# Mutations in an antibody Fv against a Pseudomonas DUF7716 domain-containing protein

The surface that this antibody Fv covers on its target, a DUF7716 domain-containing protein from Pseudomonas, is made up largely of helices and loops, with acidic side chains lying among aromatic ones. All structures and effects on binding described here are computed predictions, not laboratory measurements.

Target sequence: MIRYKNFGSLLAEVDNLDKFGTLFACKSGWAEDPSNTEILLLLGDDELENLDESGNPVLANKYGASYFFDVEIFQSVIDLQRKNNSKSNVNDYIHAINYYLENDDFYEVT

Starting design: VH: QVQLVQSGAEVKKPGASVKVSCKASGYINTKHDMNWMRQAPGQGLEWMGWIRLDGTGTTYADKFQGRVTFTLDTSISTAYMELSRLRSDDTAVYYCARAGETIPVGFAYWGQGTLVTVSS VL: DVVMTQSPLSLPVTLGQPASISCRSSQSLGRGNRNHSLHWYLQKPGQSPQLLIYLRKIRDSGVPDRFSGSGSGTDFTLKISRVEAEDVGVYYCMQDAQKPYTFGQGTKLEIK

Structure prediction before any mutation:
Amino acid sequence: MIRYKNFGSLLAEVDNLDKFGTLFACKSGWAEDPSNTEILLLLGDDELENLDESGNPVLANKYGASYFFDVEIFQSVIDLQRKNNSKSNVNDYIHAINYYLENDDFYEVT
Amino acid sequence: QVQLVQSGAEVKKPGASVKVSCKASGYINTKHDMNWMRQAPGQGLEWMGWIRLDGTGTTYADKFQGRVTFTLDTSISTAYMELSRLRSDDTAVYYCARAGETIPVGFAYWGQGTLVTVSS
Amino acid sequence: DVVMTQSPLSLPVTLGQPASISCRSSQSLGRGNRNHSLHWYLQKPGQSPQLLIYLRKIRDSGVPDRFSGSGSGTDFTLKISRVEAEDVGVYYCMQDAQKPYTFGQGTKLEIK
């Protein structure tokens, strides 16, 4: 498991994340202060398939985190945002992430 | 820009093996995988599996499990597909393909294809 | 395995007219974010496949805006607003949400 202290530290590594990993975060922390929310990267069957009774990884539960994104989709959201606005800041990426979470679809910058 | 260049066409007899190479120019992102597909004459595309470009694993489609092996030679940026115990219905064009550098899904880069003919 | 079913399999089109290709999955492609892991390829005569549309609706770099993708659930569509001579070839949908990755049968687009 890899722990990213905040969204900016995750974003800095986005192109180097293992595409088969899964990201986990505290839902209330992300809703209230996404830029400072810790994000967990879980990899492999030993981390991702060791589940509690609700179907959440035991390791994610230890840190109060729930399913956030598959890395593949996270990387795709970030890439689309970069292509649509090359001057994107962290808040622009957070907006694109939140749009996807709320709409189950990609944010299109006009 | 990534380019994938495959080895030339091959003619094999039933029961033989074939090893197709796929050389990447500008190989950079080891967090991706190399996928192998085939296309029988006049037919559609069939996925055979992938190999992790960091060497950490392979996946083979069940149909090919036990007959196919994917390998890498990272010193020359080349992936290999070896298919053993060839049958006449293994006659196809074999493709390597991978995702783009920043988009980890879909196949943005394809090799030119390698025709493998299996005839008795 | 997820079966991808394309319709039509043969598509003769008059130059400058619209075209539409359907792709249907035998089951949902996945949970959460993976519902959009559906891609479209064009294989021009004598060439390797080339990516057109990824993640249901996003055009790959250099793909003209006359190509668009849409869909939801198990039903997906590729549209060409005005067919040009360079659009001739076989179109494939593909899913990579679940192993094995699977392709549709192909739709052969021809100018009539």

Numbering runs sequentially along each chain and follows no antibody scheme. Binder residues carry the prefix VH or VL, and unprefixed residues belong to the target. Each mutant is compared with the parent sequence, the best design up to that point.

## VL arginine 34 to glutamate

Predicted binding is impaired in the VL arginine 34 to glutamate mutant. In CDR-L1, the arginine forms salt bridges with target Asp70 and Glu72, whereas glutamate finds no lasting partner, and neighbouring VL Asn33 loses its hydrogen bonds to Tyr67 and Tyr100. A negative charge probably suits this acidic patch poorly, so arginine stays.

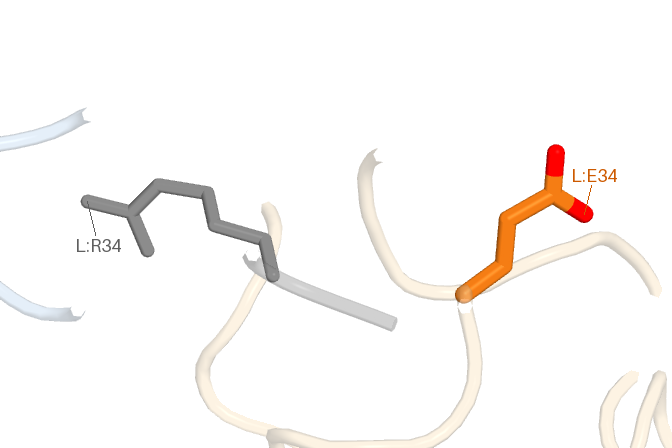
VL arginine 34 to glutamate is shown with the old side chain gray and the new one orange; target residues, blue in close-ups, are too distant to appear here. The close-ups each come from a single predicted structure, whose polar contacts are dashed; the text counts only contacts that most of the models share.

## VL lysine 57 to histidine

Mutating VL lysine 57 to histidine is predicted to make the Fv bind far worse. This CDR-L2 lysine pairs with target Asp105 and Glu108. The mutant cannot be placed reliably on the target, which leaves the cause uncertain, and it is discarded.

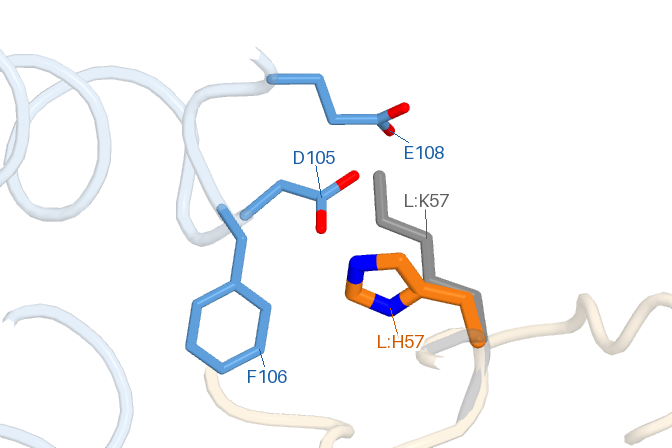
VL lysine 57 to histidine is shown with target Asp105, Phe106 and Glu108.

## VH lysine 31 to leucine

VH lysine 31 to leucine is expected to leave the complex about as stable as before. The CDR-H1 lysine only grazes target Asn16, Leu17 and Lys19, while leucine rests against Asn16. This peripheral packing seems to add little, and lysine is retained.

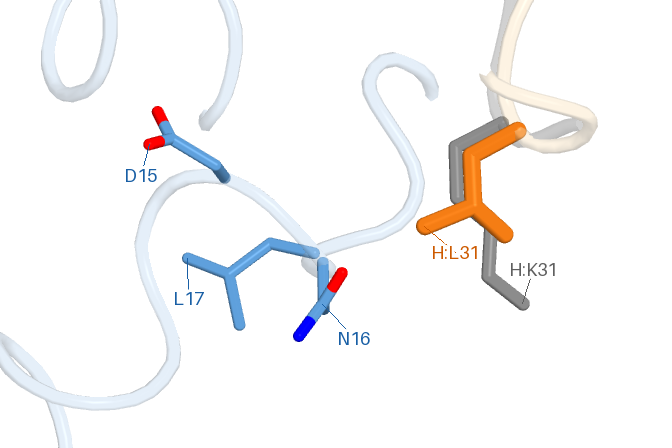
VH lysine 31 to leucine is shown with target Asp15, Asn16 and Leu17.

## VL tyrosine 54 to methionine

The VL tyrosine 54 to methionine mutant loses predicted affinity and is dropped. The framework tyrosine makes only glancing contact with target Asp79 and Lys83, and the mutant has no dependable modelled position, so the contacts do not explain the loss.

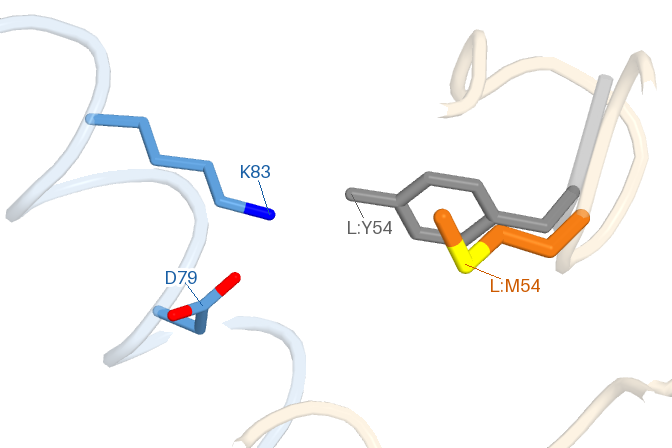
VL tyrosine 54 to methionine is shown with target Asp79 and Lys83.

## VH aspartate 33 to tyrosine

Computed binding is essentially unchanged for VH aspartate 33 to tyrosine. This CDR-H1 position trades a salt bridge with target Lys19 for packing against it and a hydrogen bond to Asp18, while still touching Phe20. The gains and losses apparently balance, and the parent sequence stands.

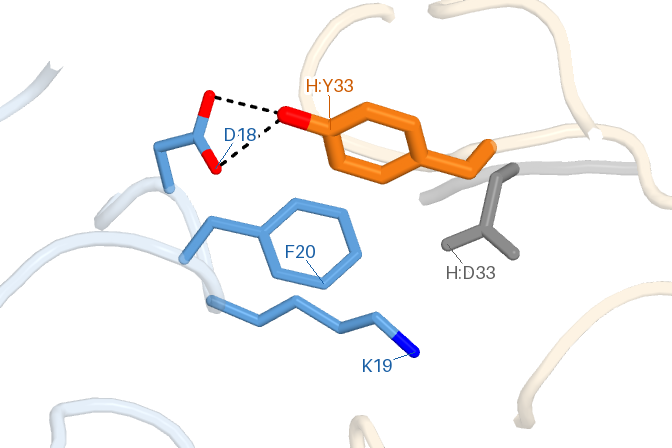
VH aspartate 33 to tyrosine is shown with target Asp18, Lys19 and Phe20.

## VL asparagine 33 to tyrosine

VL asparagine 33 to tyrosine makes the modelled Fv bind far worse. The CDR-L1 asparagine hydrogen-bonds to target Tyr67, makes a backbone hydrogen bond with Tyr100, and nestles among Phe69, Ile73 and Tyr100. No trustworthy arrangement emerges for the mutant, perhaps because the ring is too bulky for this site, and asparagine is kept.

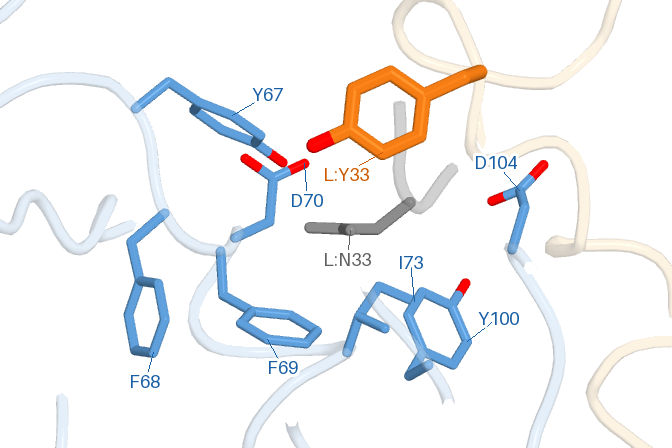
VL asparagine 33 to tyrosine is shown with target residues including Tyr67, Phe69, Ile73 and Tyr100.

## VL tyrosine 101 to proline

VL tyrosine 101 to proline is expected to weaken the complex and is not adopted. The CDR-L3 tyrosine merely brushes target Phe20, and proline makes no persistent contact. With so little contact lost, the cost may come from the constraint proline places on the loop backbone.

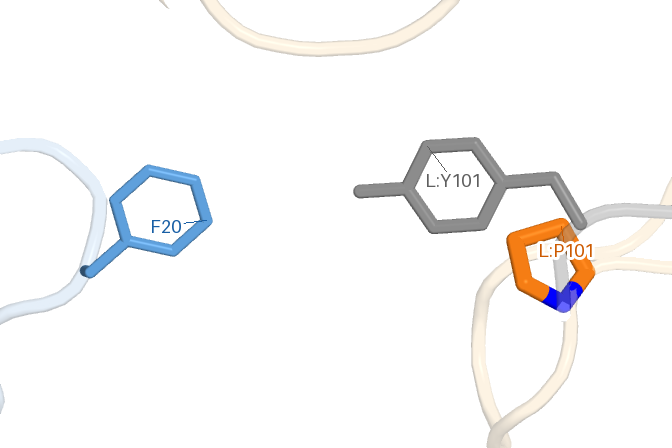
VL tyrosine 101 to proline is shown with target Phe20.

## VH proline 104 to serine

The VH proline 104 to serine mutant roughly keeps its predicted affinity. In CDR-H3, both residues lie against target Lys19 and form a backbone hydrogen bond with it. Serine replaces packing against Glu72 and Gln75 with a hydrogen bond to Gln75, seemingly an even exchange, and is not carried forward.

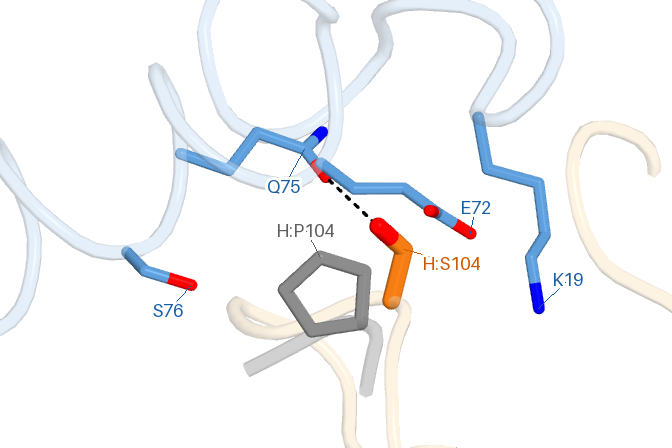
VH proline 104 to serine is shown with target Lys19, Glu72, Gln75 and Ser76.

## VL histidine 36 to tyrosine

Predicted binding is severely impaired by VL histidine 36 to tyrosine. The CDR-L1 histidine sits against target Tyr100 and Asp104 and hydrogen-bonds to the Asp104 backbone. A larger ring may not fit that geometry, although the mutant's placement is too uncertain to confirm this. Histidine remains.

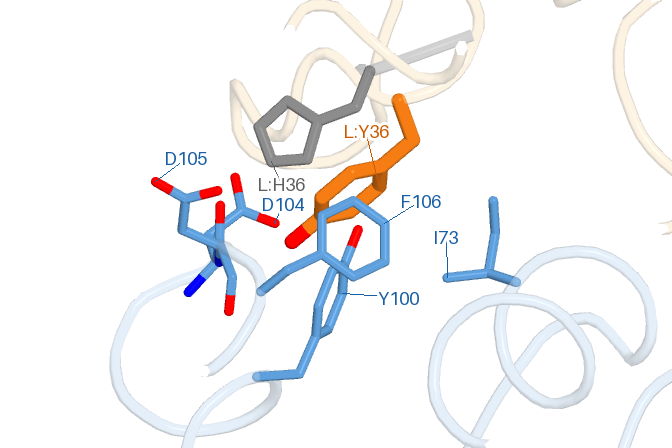
VL histidine 36 to tyrosine is shown with target residues including Tyr100, Asp104 and Phe106.

## VL leucine 55 to isoleucine

VL leucine 55 to isoleucine is predicted to make the Fv bind far worse. The CDR-L2 leucine leans on target Phe106, while the mutant yields no well-defined complex. Since both side chains are hydrophobic and equal in size, the position of the branch probably matters. Leucine stays.

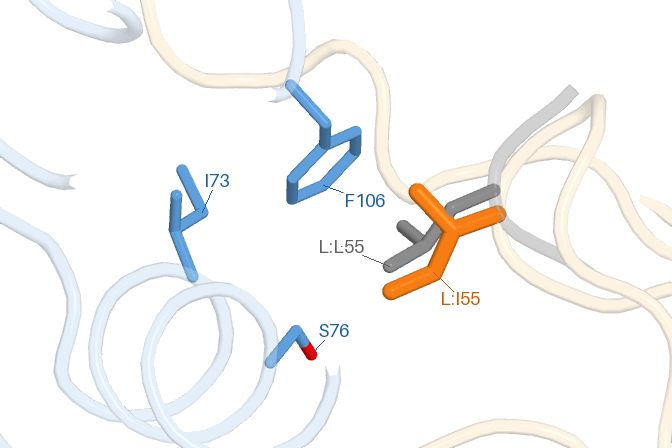
VL leucine 55 to isoleucine is shown with target Ile73, Ser76 and Phe106.

## VL serine 37 to valine

VL serine 37 to valine is expected to make little difference to the complex. Either CDR-L1 residue only skims target Ile73, so the more hydrophobic valine appears to gain no useful packing. The parent sequence is retained.

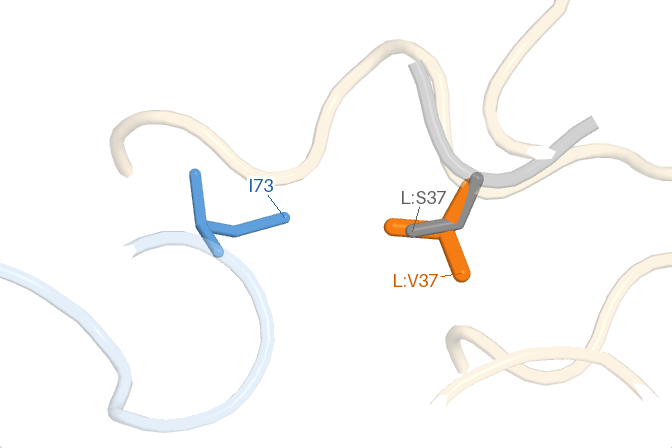
VL serine 37 to valine is shown with target Ile73.

## VL lysine 57 to glutamine

The VL lysine 57 to glutamine mutant keeps about the same computed affinity and is not adopted. Salt bridges to target Asp105 and Glu108 give way to a hydrogen bond with Asp105 and packing against Phe106. Charge therefore seems dispensable here, and histidine may have suffered from its less flexible shape.

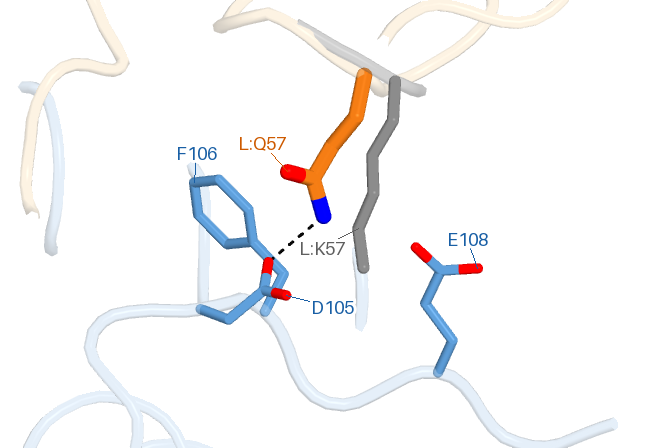
VL lysine 57 to glutamine is shown with target Asp105, Phe106 and Glu108.

## VH proline 104 to arginine

Predicted binding is improved by VH proline 104 to arginine, and this mutant becomes the parent sequence. Where proline touches target Lys19, Glu72 and Gln75, arginine keeps the Gln75 contact, forms salt bridges with Asp15 and Asp79, and adds a backbone hydrogen bond to Asp79. Linking these carboxylates plausibly outweighs repulsion from nearby Arg82. The Fv also shifts, bringing VL Arg31 against Tyr67 and breaking the salt bridge between VL Arg34 and Glu72.

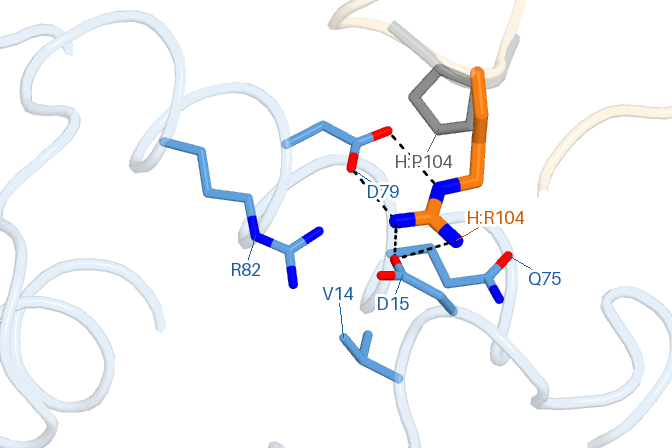
VH proline 104 to arginine is shown with target Val14, Asp15, Gln75, Asp79 and Arg82.

## VL tyrosine 101 to valine

VL tyrosine 101 to valine makes the modelled Fv bind better, and it joins VH Arg104 in the parent sequence. In the shifted complex, the tyrosine hydrogen-bonds to target Lys19 and presses against Phe20, whereas valine scarcely reaches Phe20. Elsewhere, VH Lys31 gains a salt bridge with Asp15, and VL Arg31 gains packing with Thr22 and a backbone hydrogen bond to Asp70, although VH Asp33 loses its salt bridge with Lys19. A smaller residue may let the other loops settle without the backbone constraint of proline, which was, however, tested in a different parent sequence.

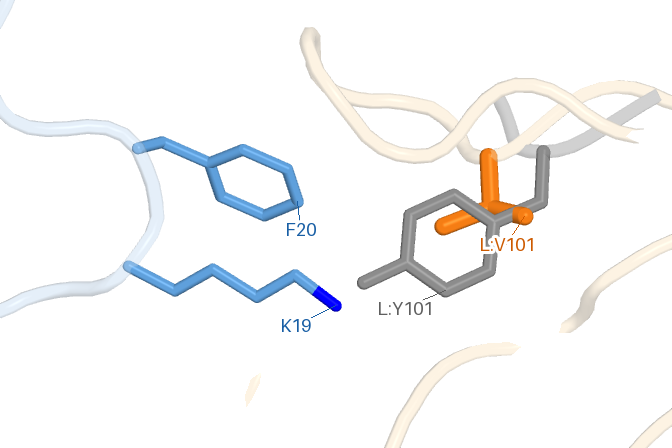
VL tyrosine 101 to valine is shown with target Lys19 and Phe20.

## VL leucine 55 to glutamine

VL leucine 55 to glutamine is expected to weaken the complex greatly and is rejected. Leucine lies against target Ser76 and Phe106, but glutamine meets Ile73 instead. The Fv moves, and VH Ile103 loses its packing with Asp79, Leu80 and Lys83. Together with the isoleucine mutant, this suggests that the site needs both the shape and the hydrophobicity of leucine.

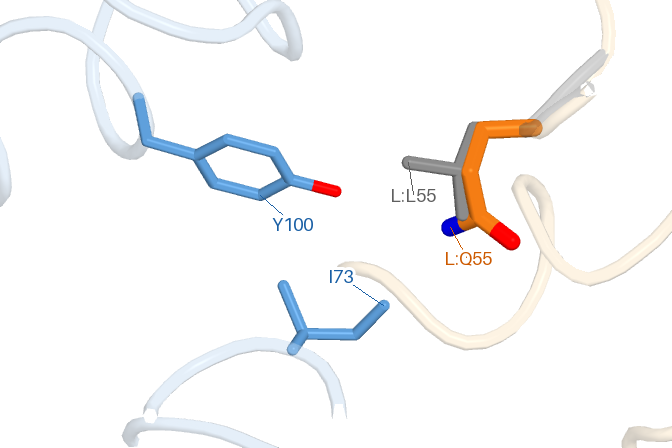
VL leucine 55 to glutamine is shown with target Ile73 and Tyr100.

## VH arginine 104 to lysine

The VH arginine 104 to lysine mutant suffers a large loss of predicted affinity. Lysine keeps the salt bridge to target Asp79 but not that to Asp15, and as the Fv repositions, VH Ile103 leaves Leu80 and Lys83. Positive charge alone seems insufficient without the reach and breadth of the guanidinium group, so arginine stays.

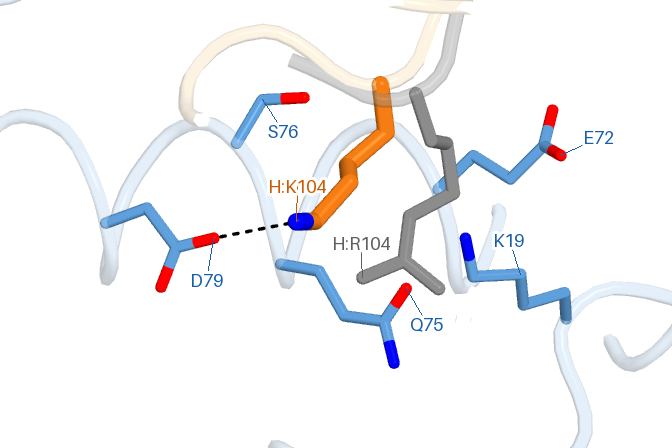
VH arginine 104 to lysine is shown with target Lys19, Glu72, Gln75, Ser76 and Asp79.

## VH arginine 104 to serine

Computed binding is severely impaired by VH arginine 104 to serine, which is discarded. The Fv shifts and serine again engages target Lys19 and Gln75, giving up the salt bridges to Asp15 and Asp79, while VH Lys31 also loses Asp15. Serine can stand in for proline but not for arginine, probably because only arginine spans both aspartates.

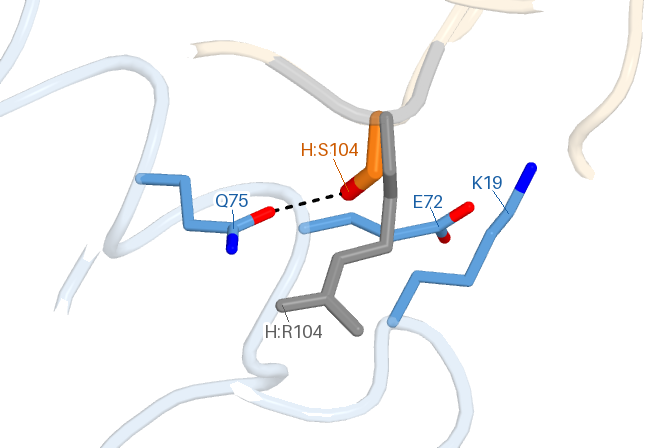
VH arginine 104 to serine is shown with target Lys19, Glu72 and Gln75.

## The final design and the needs of the target

The best design combines VH proline 104 to arginine with VL tyrosine 101 to valine. It is predicted to bind far better than the starting design, with moderate confidence in the modelled interface.

Final design: VH: QVQLVQSGAEVKKPGASVKVSCKASGYINTKHDMNWMRQAPGQGLEWMGWIRLDGTGTTYADKFQGRVTFTLDTSISTAYMELSRLRSDDTAVYYCARAGETIRVGFAYWGQGTLVTVSS VL: DVVMTQSPLSLPVTLGQPASISCRSSQSLGRGNRNHSLHWYLQKPGQSPQLLIYLRKIRDSGVPDRFSGSGSGTDFTLKISRVEAEDVGVYYCMQDAQKPVTFGQGTKLEIK

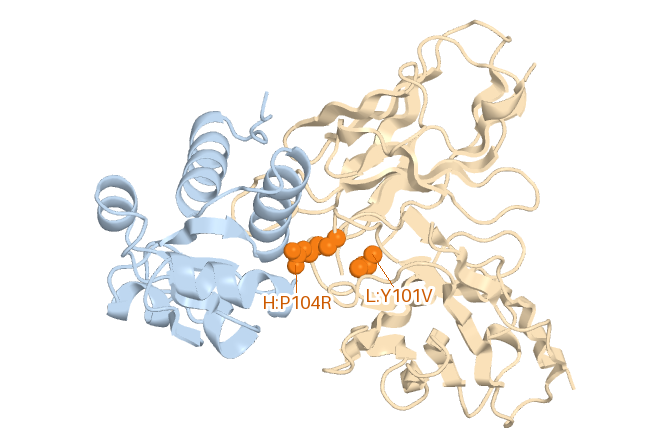
The whole final complex is shown with the target pale blue, the binder pale orange and the mutated side chains as orange spheres.

The predictions favor arginine at VH 104, joining target Asp15 and Asp79, with VH Lys31 also pairing with Asp15 and hydrophobic VH Ile103 lying against Leu80 and Lys83. Aromatic VH Trp50 covers Lys19 and Phe20, and nearby a compact valine is preferred to tyrosine at VL 101, at least alongside VH Arg104. Around target Tyr100 and Phe106, they favor histidine at VL 36 and leucine at VL 55. Acidic neighbours suit arginine at VL 34, which ends up paired with Asp104, and a flexible lysine or glutamine at VL 57, facing Asp105.

The predictions argue against lysine or serine in place of VH Arg104, glutamate at VL 34, bulky tyrosine at VL 33 or VL 36, and isoleucine or glutamine at VL 55. Methionine at VL 54, histidine at VL 57 and proline at VL 101 are also disfavored. On this acidic surface, they reward complementary charge where the side chain also has the shape and reach to use it.